The starting design is a 91-residue minibinder that lays its first two helices against an ArsR family transcriptional regulator from Eubacteriales.

Target sequence: MPVFQPPGTINAQTHLPNEDLTLELADFYKVFGDCSRLRILFTLLDNELYVNEIAEILGMSQSAVSHQLRILRQHKLVKVKKEGKTSIYSLGDDHVYRILTQGLEHLSH

Starting binder sequence: HREFIDILIWLLRTARVMFRRQTKKEQYDKFKRLIGIFYRIFEKRGAPEEFLRVLERLYELTDAAPRSSKEELNRSIREVSKIIKRLEAMQ

This is the structural model for those sequences.
């Protein structure tokens, strides 16, 4: 029975994900590989928060938090909702929540 | 002990923000589960009982929060702030 392989997926001849997918996944994990970005993501696990609240919780400046949030938003790890002239941030989707909590669960073993 | 204290301060500061905003019960329920995860991490890594008791107290305050008046939440905020200051003095 022939194996269906959409473009950009594992090629039966290589036994590995194709190079484009592997590079994309590596870039995705690199976003998580920064302590400041991880701290911001963990703070958003259970809350929608304004920049000043994230800054308060983490003991960081608002400018440093805003910088990291811009990076996280570019990679769709957080999302933003406008509330008048202010912005409230939350985790981008349930997959981000699961990645973070699975990492913590792994460390709890 | 420094890594335990950093985590506790982070959790306590998070709770203080939640109490000020009078967050919804669903968010408090998620936060209680997160406290539970860290309780297990602390136990496994041999944290002093004093730090486990901070997590237990934070769990109690978080559990009560959906039914708490603004006055009761303000008292919880003051209690959390005192705990934060005590932990900061240990570093």
């Amino acid at each position: 029975m022939p194996v269906f392989q959409p473009p950009g997926t594992i090629n039966a001849q290589t036994h590995l994900p194709n190079e484009d997918l592997t590079l994309e996944l590596a870039d995705f994990y690199k976003v998580f590989g920064d302590c400041s970005r991880l701290r911001i993501l963990f703070t958003l696990l259970d809350n929608e928060l304004y920049v000043n609240e994230i800054a308060e919780i983490l003991g960081m400046s608002q400018s440093a938090v805003s910088h990291q949030l811009r990076i996280l938003r570019q990679h769709k790890l957080v999302k933003v909702k406008k509330e008048g002239k202010t912005s409230i941030y939350s985790l981008g989707d349930d997959h981000v929540y699961r990645i973070l909590t699975q990492g913590l669960e792994h460390l709890s073993h | 002990h420094r890594e335990f204290i950093d985590i506790l301060i982070w959790l306590l500061r998070t709770a203080r923000v939640m109490f000020r905003r009078q967050t919804k019960k669903e968010q408090y329920d998620k936060f209680k589960r997160l406290i539970g995860i860290f309780y297990r991490i602390f136990e496994k890594r041999g944290a002093p009982e004093e730090f486990l008791r901070v997590l237990e107290r934070l769990y109690e305050l978080t559990d009560a929060a959906p039914r708490s008046s603004k006055e009761e939440l303000n008292r919880s905020i003051r209690e959390v702030s005192k705990i934060i200051k005590r932990l900061e003095a240990m570093q």

On binder helix 1, Trp10 meets target Phe42 and Thr43, Arg13 and Val17 rest against target Ile57, and Arg16, Arg20 and Arg21 form salt bridges with target Glu56 or Glu53. On helix 2, Leu34, Ile37 and Phe38 cover target Leu45 and Leu104, while Arg40 pairs with target Glu105. All structures here are modelled, and the effects on binding are estimates that no experiment has tested. Each design is built on and compared with the reference, the best design so far, which is initially the starting one.

What happens when Arg13Ile puts a branched hydrocarbon on binder helix 1?

Prediction: The modelled interaction gets weaker, and the edit is dropped. Isoleucine still touches target Ile57, but binder Arg16 loses its salt bridge to target Glu56, and binder Val17 leaves target Glu53 and Ile57. New contacts around target Asp46 and Asn47 apparently do not compensate.

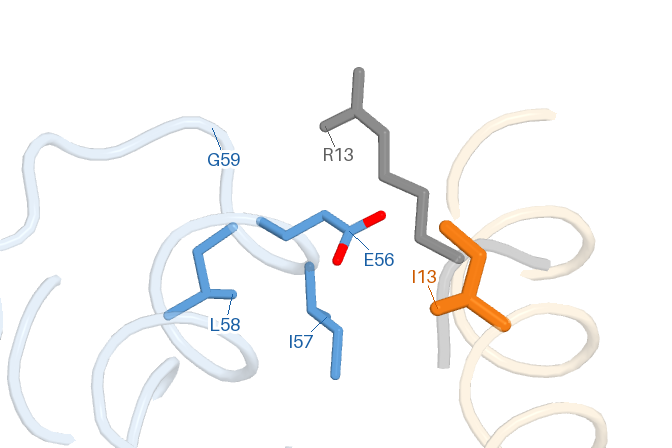
Arg13Ile beside target Glu56, Ile57, Leu58 and Gly59, with the old side chain gray, the new one orange and target residues blue. Only one of the repeated predictions is pictured each time, with dashes for its possible hydrogen bonds; only those that persist from model to model count as bonds in the text.

Does Arg86Lys, on binder helix 4, make a difference?

Prediction: Essentially none, so the reference stands. Both side chains are positive, and neither makes a lasting contact with the target.

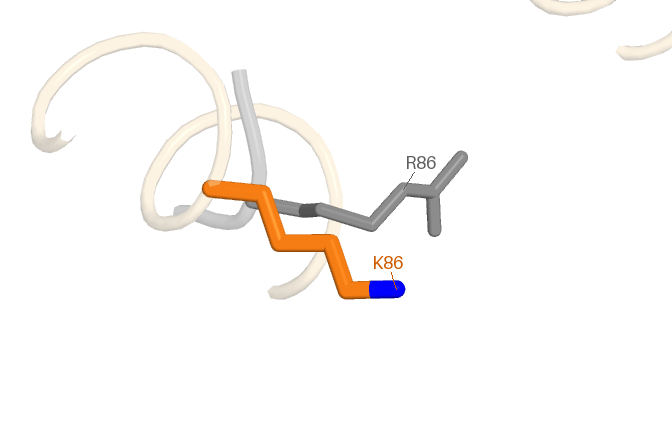
Arg86Lys, with no target residue near enough to draw.

How does Phe38Met, trading a ring for a flexible chain on binder helix 2, fare?

Prediction: The modelled interaction stays about level, and phenylalanine is retained. Either side chain lies against target Leu104, which suggests that this contact needs a hydrophobic partner but not necessarily an aromatic one.

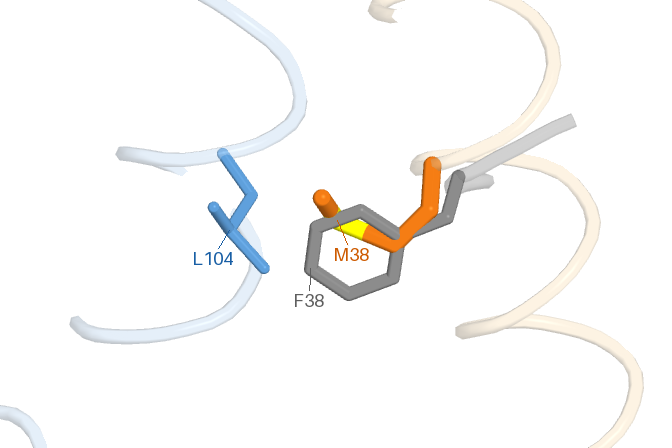
Phe38Met next to target Leu104.

What does Ile41Asn do, a turn further along that helix?

Prediction: It brings a predicted loss and is set aside. Isoleucine sits against target Ser108, whereas asparagine makes a hydrogen bond to the backbone of target Leu107. An amide must shed water to form such a bond, so the exchange may not repay the lost nonpolar contact.

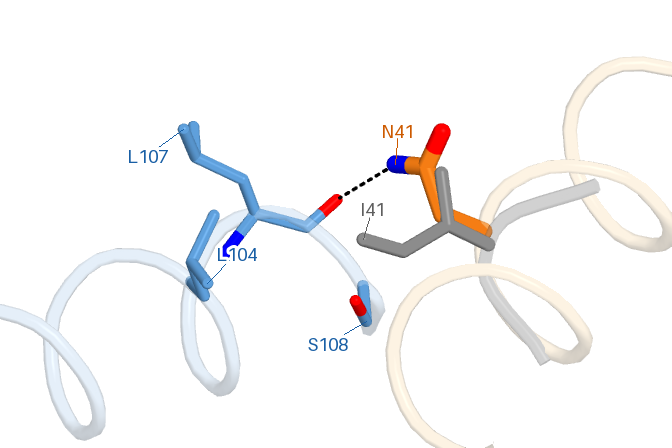
Ile41Asn with target Leu104, Leu107 and Ser108.

And what of the combination Phe38Tyr + Ile41Asn?

Prediction: Another predicted loss leaves the reference in place. The original residues touch target Leu104 and Ser108, but this design cannot be placed reliably on the target, so its contacts are unknown. Since Ile41Asn is unfavorable alone, the tyrosine cannot be singled out for blame.

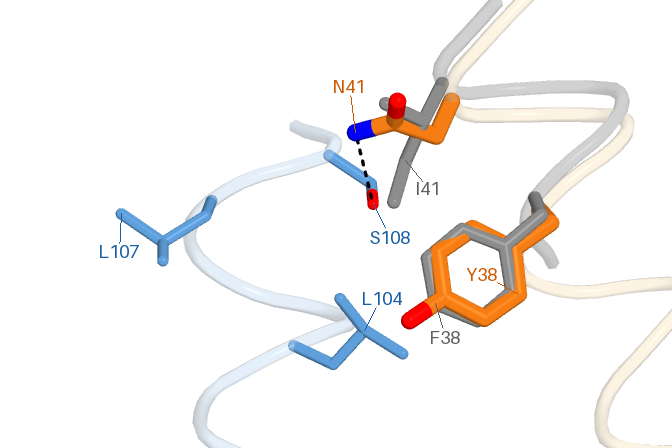
Phe38Tyr + Ile41Asn with target Leu104, Leu107 and Ser108.

What follows when Val17Lys adds a positive charge to binder helix 1?

Prediction: The modelled interaction weakens, so valine stays. Lysine gives up valine's contacts with target Glu53 and Ile57 and reaches the backbone of target Glu48, making a hydrogen bond but no salt bridge. Binder Trp10 and Thr14 gain contacts, while Arg13, Arg16 and Met18 lose theirs. Even near acidic residues, a long charged chain seems to fit here less well than a compact nonpolar one.

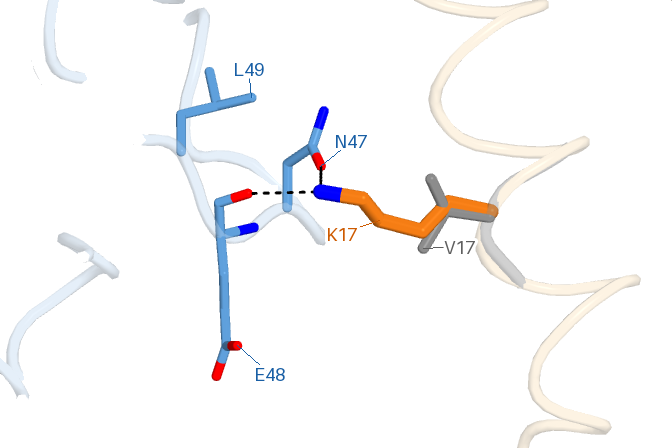
Val17Lys near target Asn47, Glu48 and Leu49, with the old binder laid onto the new pose.

Does Gly36Arg, introducing a long side chain on binder helix 2, matter?

Prediction: There is no appreciable predicted change, and the edit is not kept. Neither residue engages the target steadily, so the added charge has no evident partner there.

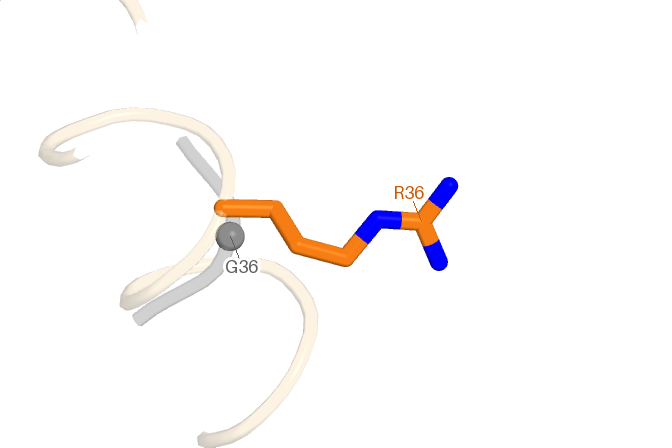
Gly36Arg, with no target residue within drawing range.

How does the design respond to Arg45Leu, further along the same helix?

Prediction: With a predicted loss, so arginine remains. It only grazes target Leu107, and leucine makes no persistent contact at all. So small a difference does not readily explain the result.

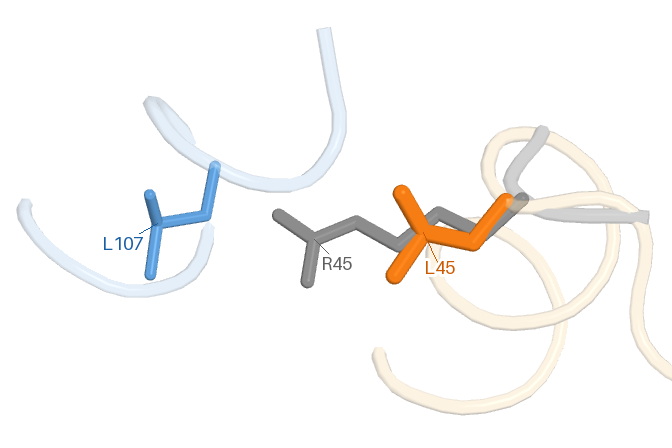
Arg45Leu alongside target Leu107.

What comes of Arg21Tyr, an aromatic ring in place of a charge on binder helix 1?

Prediction: A weaker modelled interaction, and the reference holds. Arginine both hydrogen bonds to the backbone of target Glu48 and forms a salt bridge with target Glu53. Tyrosine merely leans on Glu53. A new salt bridge between binder Arg33 and target Glu105 appears insufficient to replace those polar links.

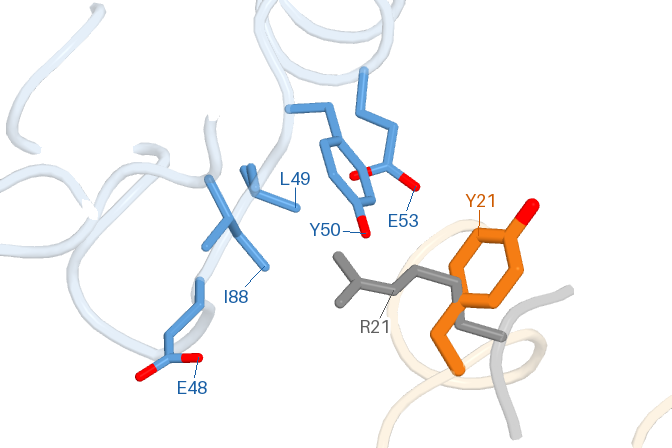
Arg21Tyr among target Glu48, Leu49, Tyr50, Glu53 and Ile88.

Where does Arg13Tyr + Ile37Val, one edit on each contacting helix, lead?

Prediction: The design roughly ties with the reference, and neither edit is adopted. Tyrosine keeps the contact with target Ile57, and valine those with target Leu104 and Glu105. Binder Val17 shifts from target Glu53 and Ile57 to Asn47 and Leu49. Binder Arg16 loses its salt bridge, as it does with Arg13Ile, so losing that bridge need not mean an overall predicted loss.

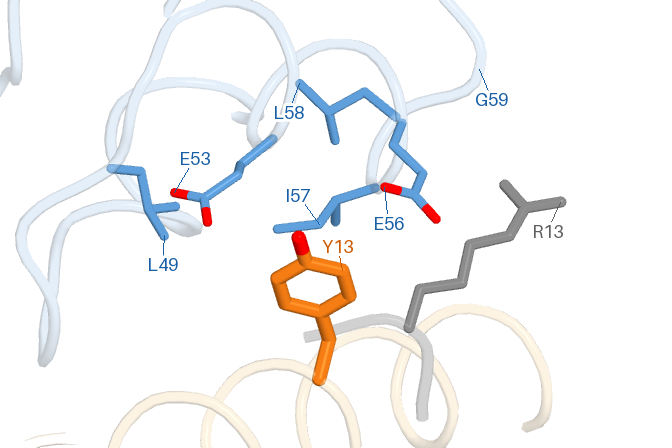
Arg13Tyr with target Leu49, Glu53, Glu56 and Ile57 among its neighbors.

What is the effect of Thr14Ile, which removes a hydroxyl from binder helix 1?

Prediction: A predicted gain, and this design becomes the reference. Threonine only brushes target Asn47 and Ile57, while isoleucine settles against Ile57. Matching one hydrophobic side chain with another probably accounts for the gain, even though binder Val17 loses its contact with target Glu53.

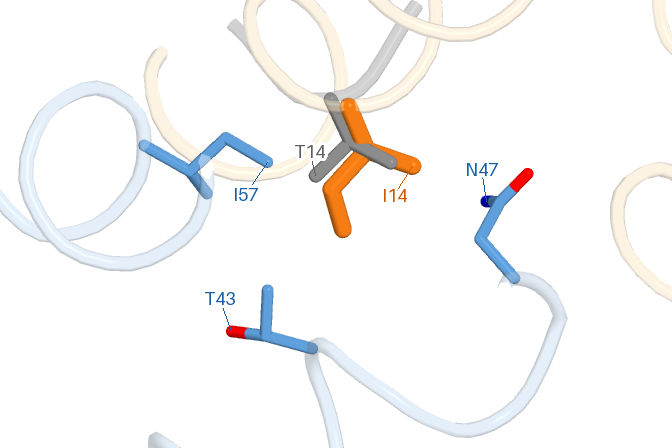
Thr14Ile near target Thr43, Asn47 and Ile57.

With Ile14 in place, how does Gln27Asn + Arg33Tyr on binder helix 2 compare?

Prediction: The modelled interaction gets stronger, and both edits join the reference. Asn27 rests against target Asp46, which glutamine scarcely reaches. Where arginine skims target Tyr97, Tyr33 lies against target Thr101 and Glu105 and hydrogen bonds to the latter, a pairing that suits a ring tipped with a hydroxyl. Binder Lys44 also gains a hydrogen bond to the backbone of target Leu107. Because the edits arrive together, the credit cannot be divided.

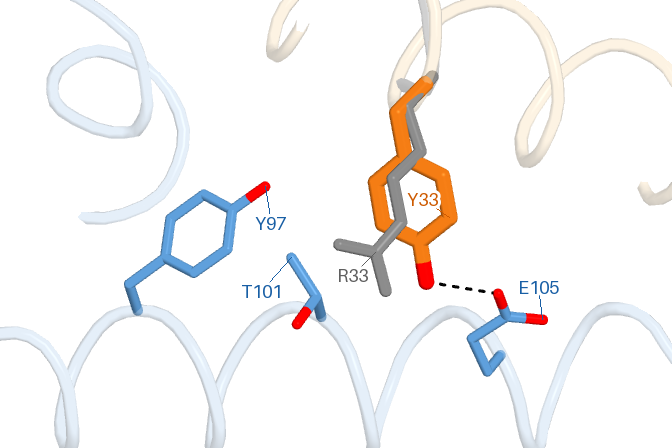
Arg33Tyr facing target Tyr97, Thr101 and Glu105.

What happens with Arg21Ser + Lys30Glu, which alters charges on both helices?

Prediction: The predicted loss is large, and the pair is discarded. Serine makes neither of arginine's links to target Glu48 and Glu53. Binder Lys30 lies against target Asp46 and Tyr97, whereas glutamate loses Tyr97 and puts a negative charge beside Asp46. Binder Met18 and Phe31 also lose contacts. Lost attraction and added repulsion probably both contribute, in unknown shares.

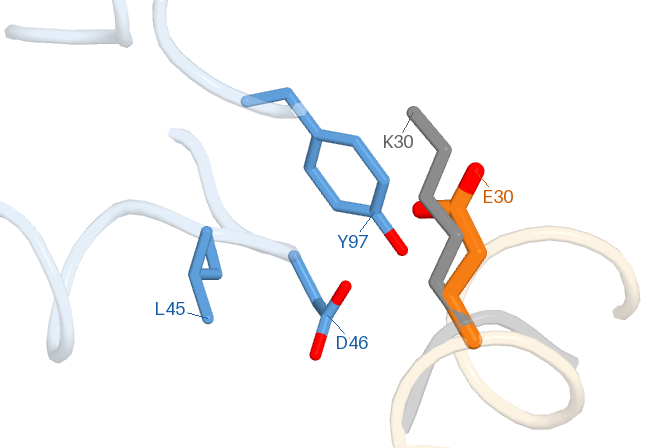
Lys30Glu beside target Leu45, Asp46 and Tyr97.

How does Tyr33Thr + Arg40His, on binder helix 2, turn out?

Prediction: The modelled interaction gets weaker, leaving the reference unchanged. Threonine loses tyrosine's contacts with target Thr101 and Glu105. Histidine, shorter than arginine and mostly neutral, forfeits the salt bridge to Glu105 and just reaches target Ser108. Binder Lys44 also loses its bond to target Leu107. Releasing Glu105 from both positions is a plausible cause, though neither edit is tested alone.

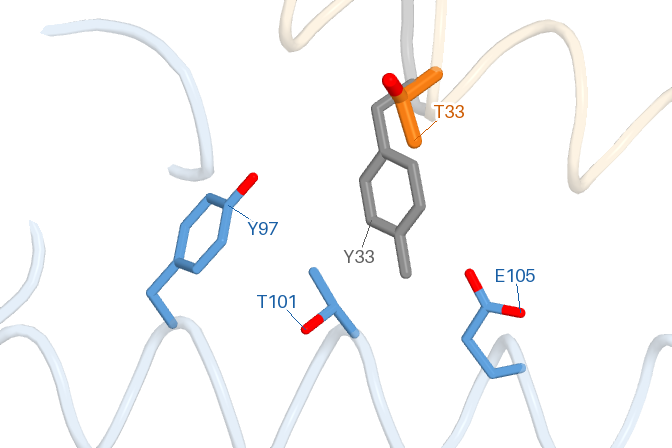
Tyr33Thr with target Tyr97, Thr101 and Glu105.

What does Phe31His, exchanging one ring for another on binder helix 2, bring?

Prediction: A predicted gain, which is carried into the reference. Histidine keeps phenylalanine's contact with target Asp46 and adds a hydrogen bond to it, so a polar ring seems the better partner for this loop carboxylate. Binder Trp10, Asn27 and Ile41 gain contacts with target Thr43, Asn47 and Leu107, respectively, while binder Met18 leaves Asn47.

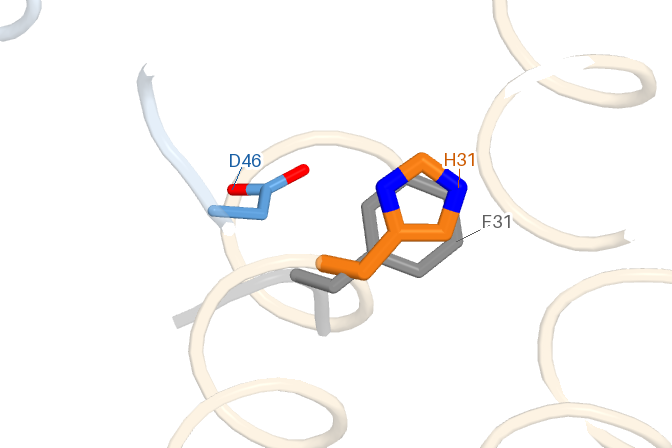
Phe31His next to target Asp46.

What results when Leu34Phe enlarges a hydrophobic side chain on the same helix?

Prediction: The modelled interaction weakens, and leucine is kept. Phenylalanine touches target Phe42 and Leu104 as well as leucine's partner, Leu45, but binder Trp10 no longer rests against target Thr43. The ring may crowd the interface, although the contacts alone do not establish that.

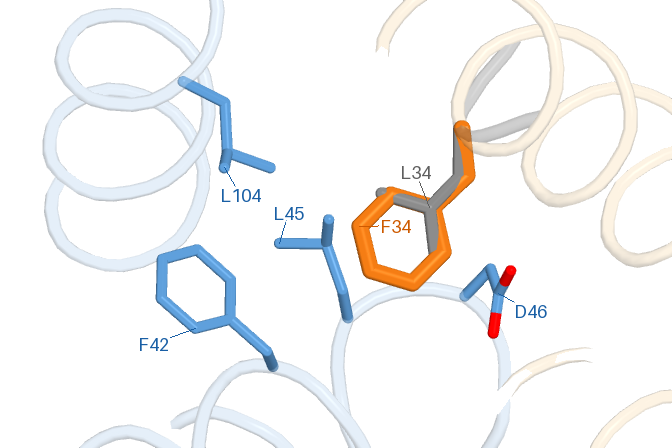
Leu34Phe among target Phe42, Leu45, Asp46 and Leu104.

The best design overall carries Thr14Ile + Gln27Asn + Phe31His + Arg33Tyr. It shows a large predicted gain over the start, and its interface is modelled with confidence.

Final binder sequence: HREFIDILIWLLRIARVMFRRQTKKENYDKHKYLIGIFYRIFEKRGAPEEFLRVLERLYELTDAAPRSSKEELNRSIREVSKIIKRLEAMQ

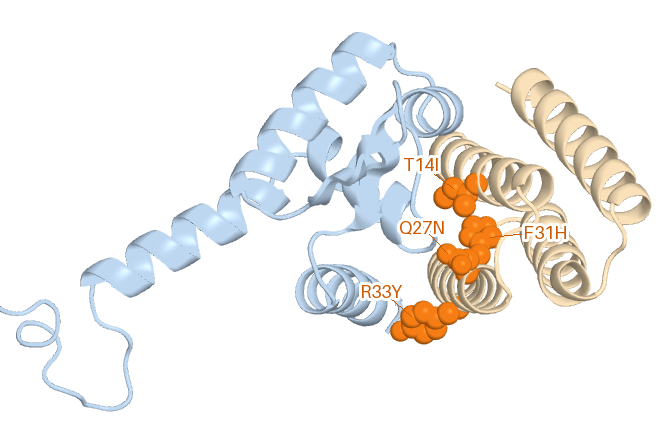
The whole final complex, with the target pale blue, the binder pale orange and side chains that differ from the start as orange spheres.

Against this target, the predictions favor well-fitted hydrophobic contacts bordered by partners for acidic residues. On binder helix 1, that means Trp10 against target Phe42 and Thr43, compact nonpolar Ile14 and Val17 against target Ile57, and arginines facing target Glu53 and Glu56, with Arg21 the best supported. On helix 2, Leu34, Ile37, Phe38 and Ile41 supply the nonpolar surface for target Leu45, Leu104 and Leu107, and methionine serves about equally at 38.

Around target Asp46 and Asn47, the favored binder offers polar Asn27, positive Lys30 and hydrogen-bonding His31, while its Tyr33 and Arg40 hold target Glu105. The predictions argue against stripping those acids of their partners or placing a negative charge beside target Asp46. They also disfavor isoleucine at binder position 13, lysine at 17, phenylalanine at 34, asparagine at 41 and leucine at 45. The edits at 36 and 86, which make no steady target contact, offer no predicted benefit.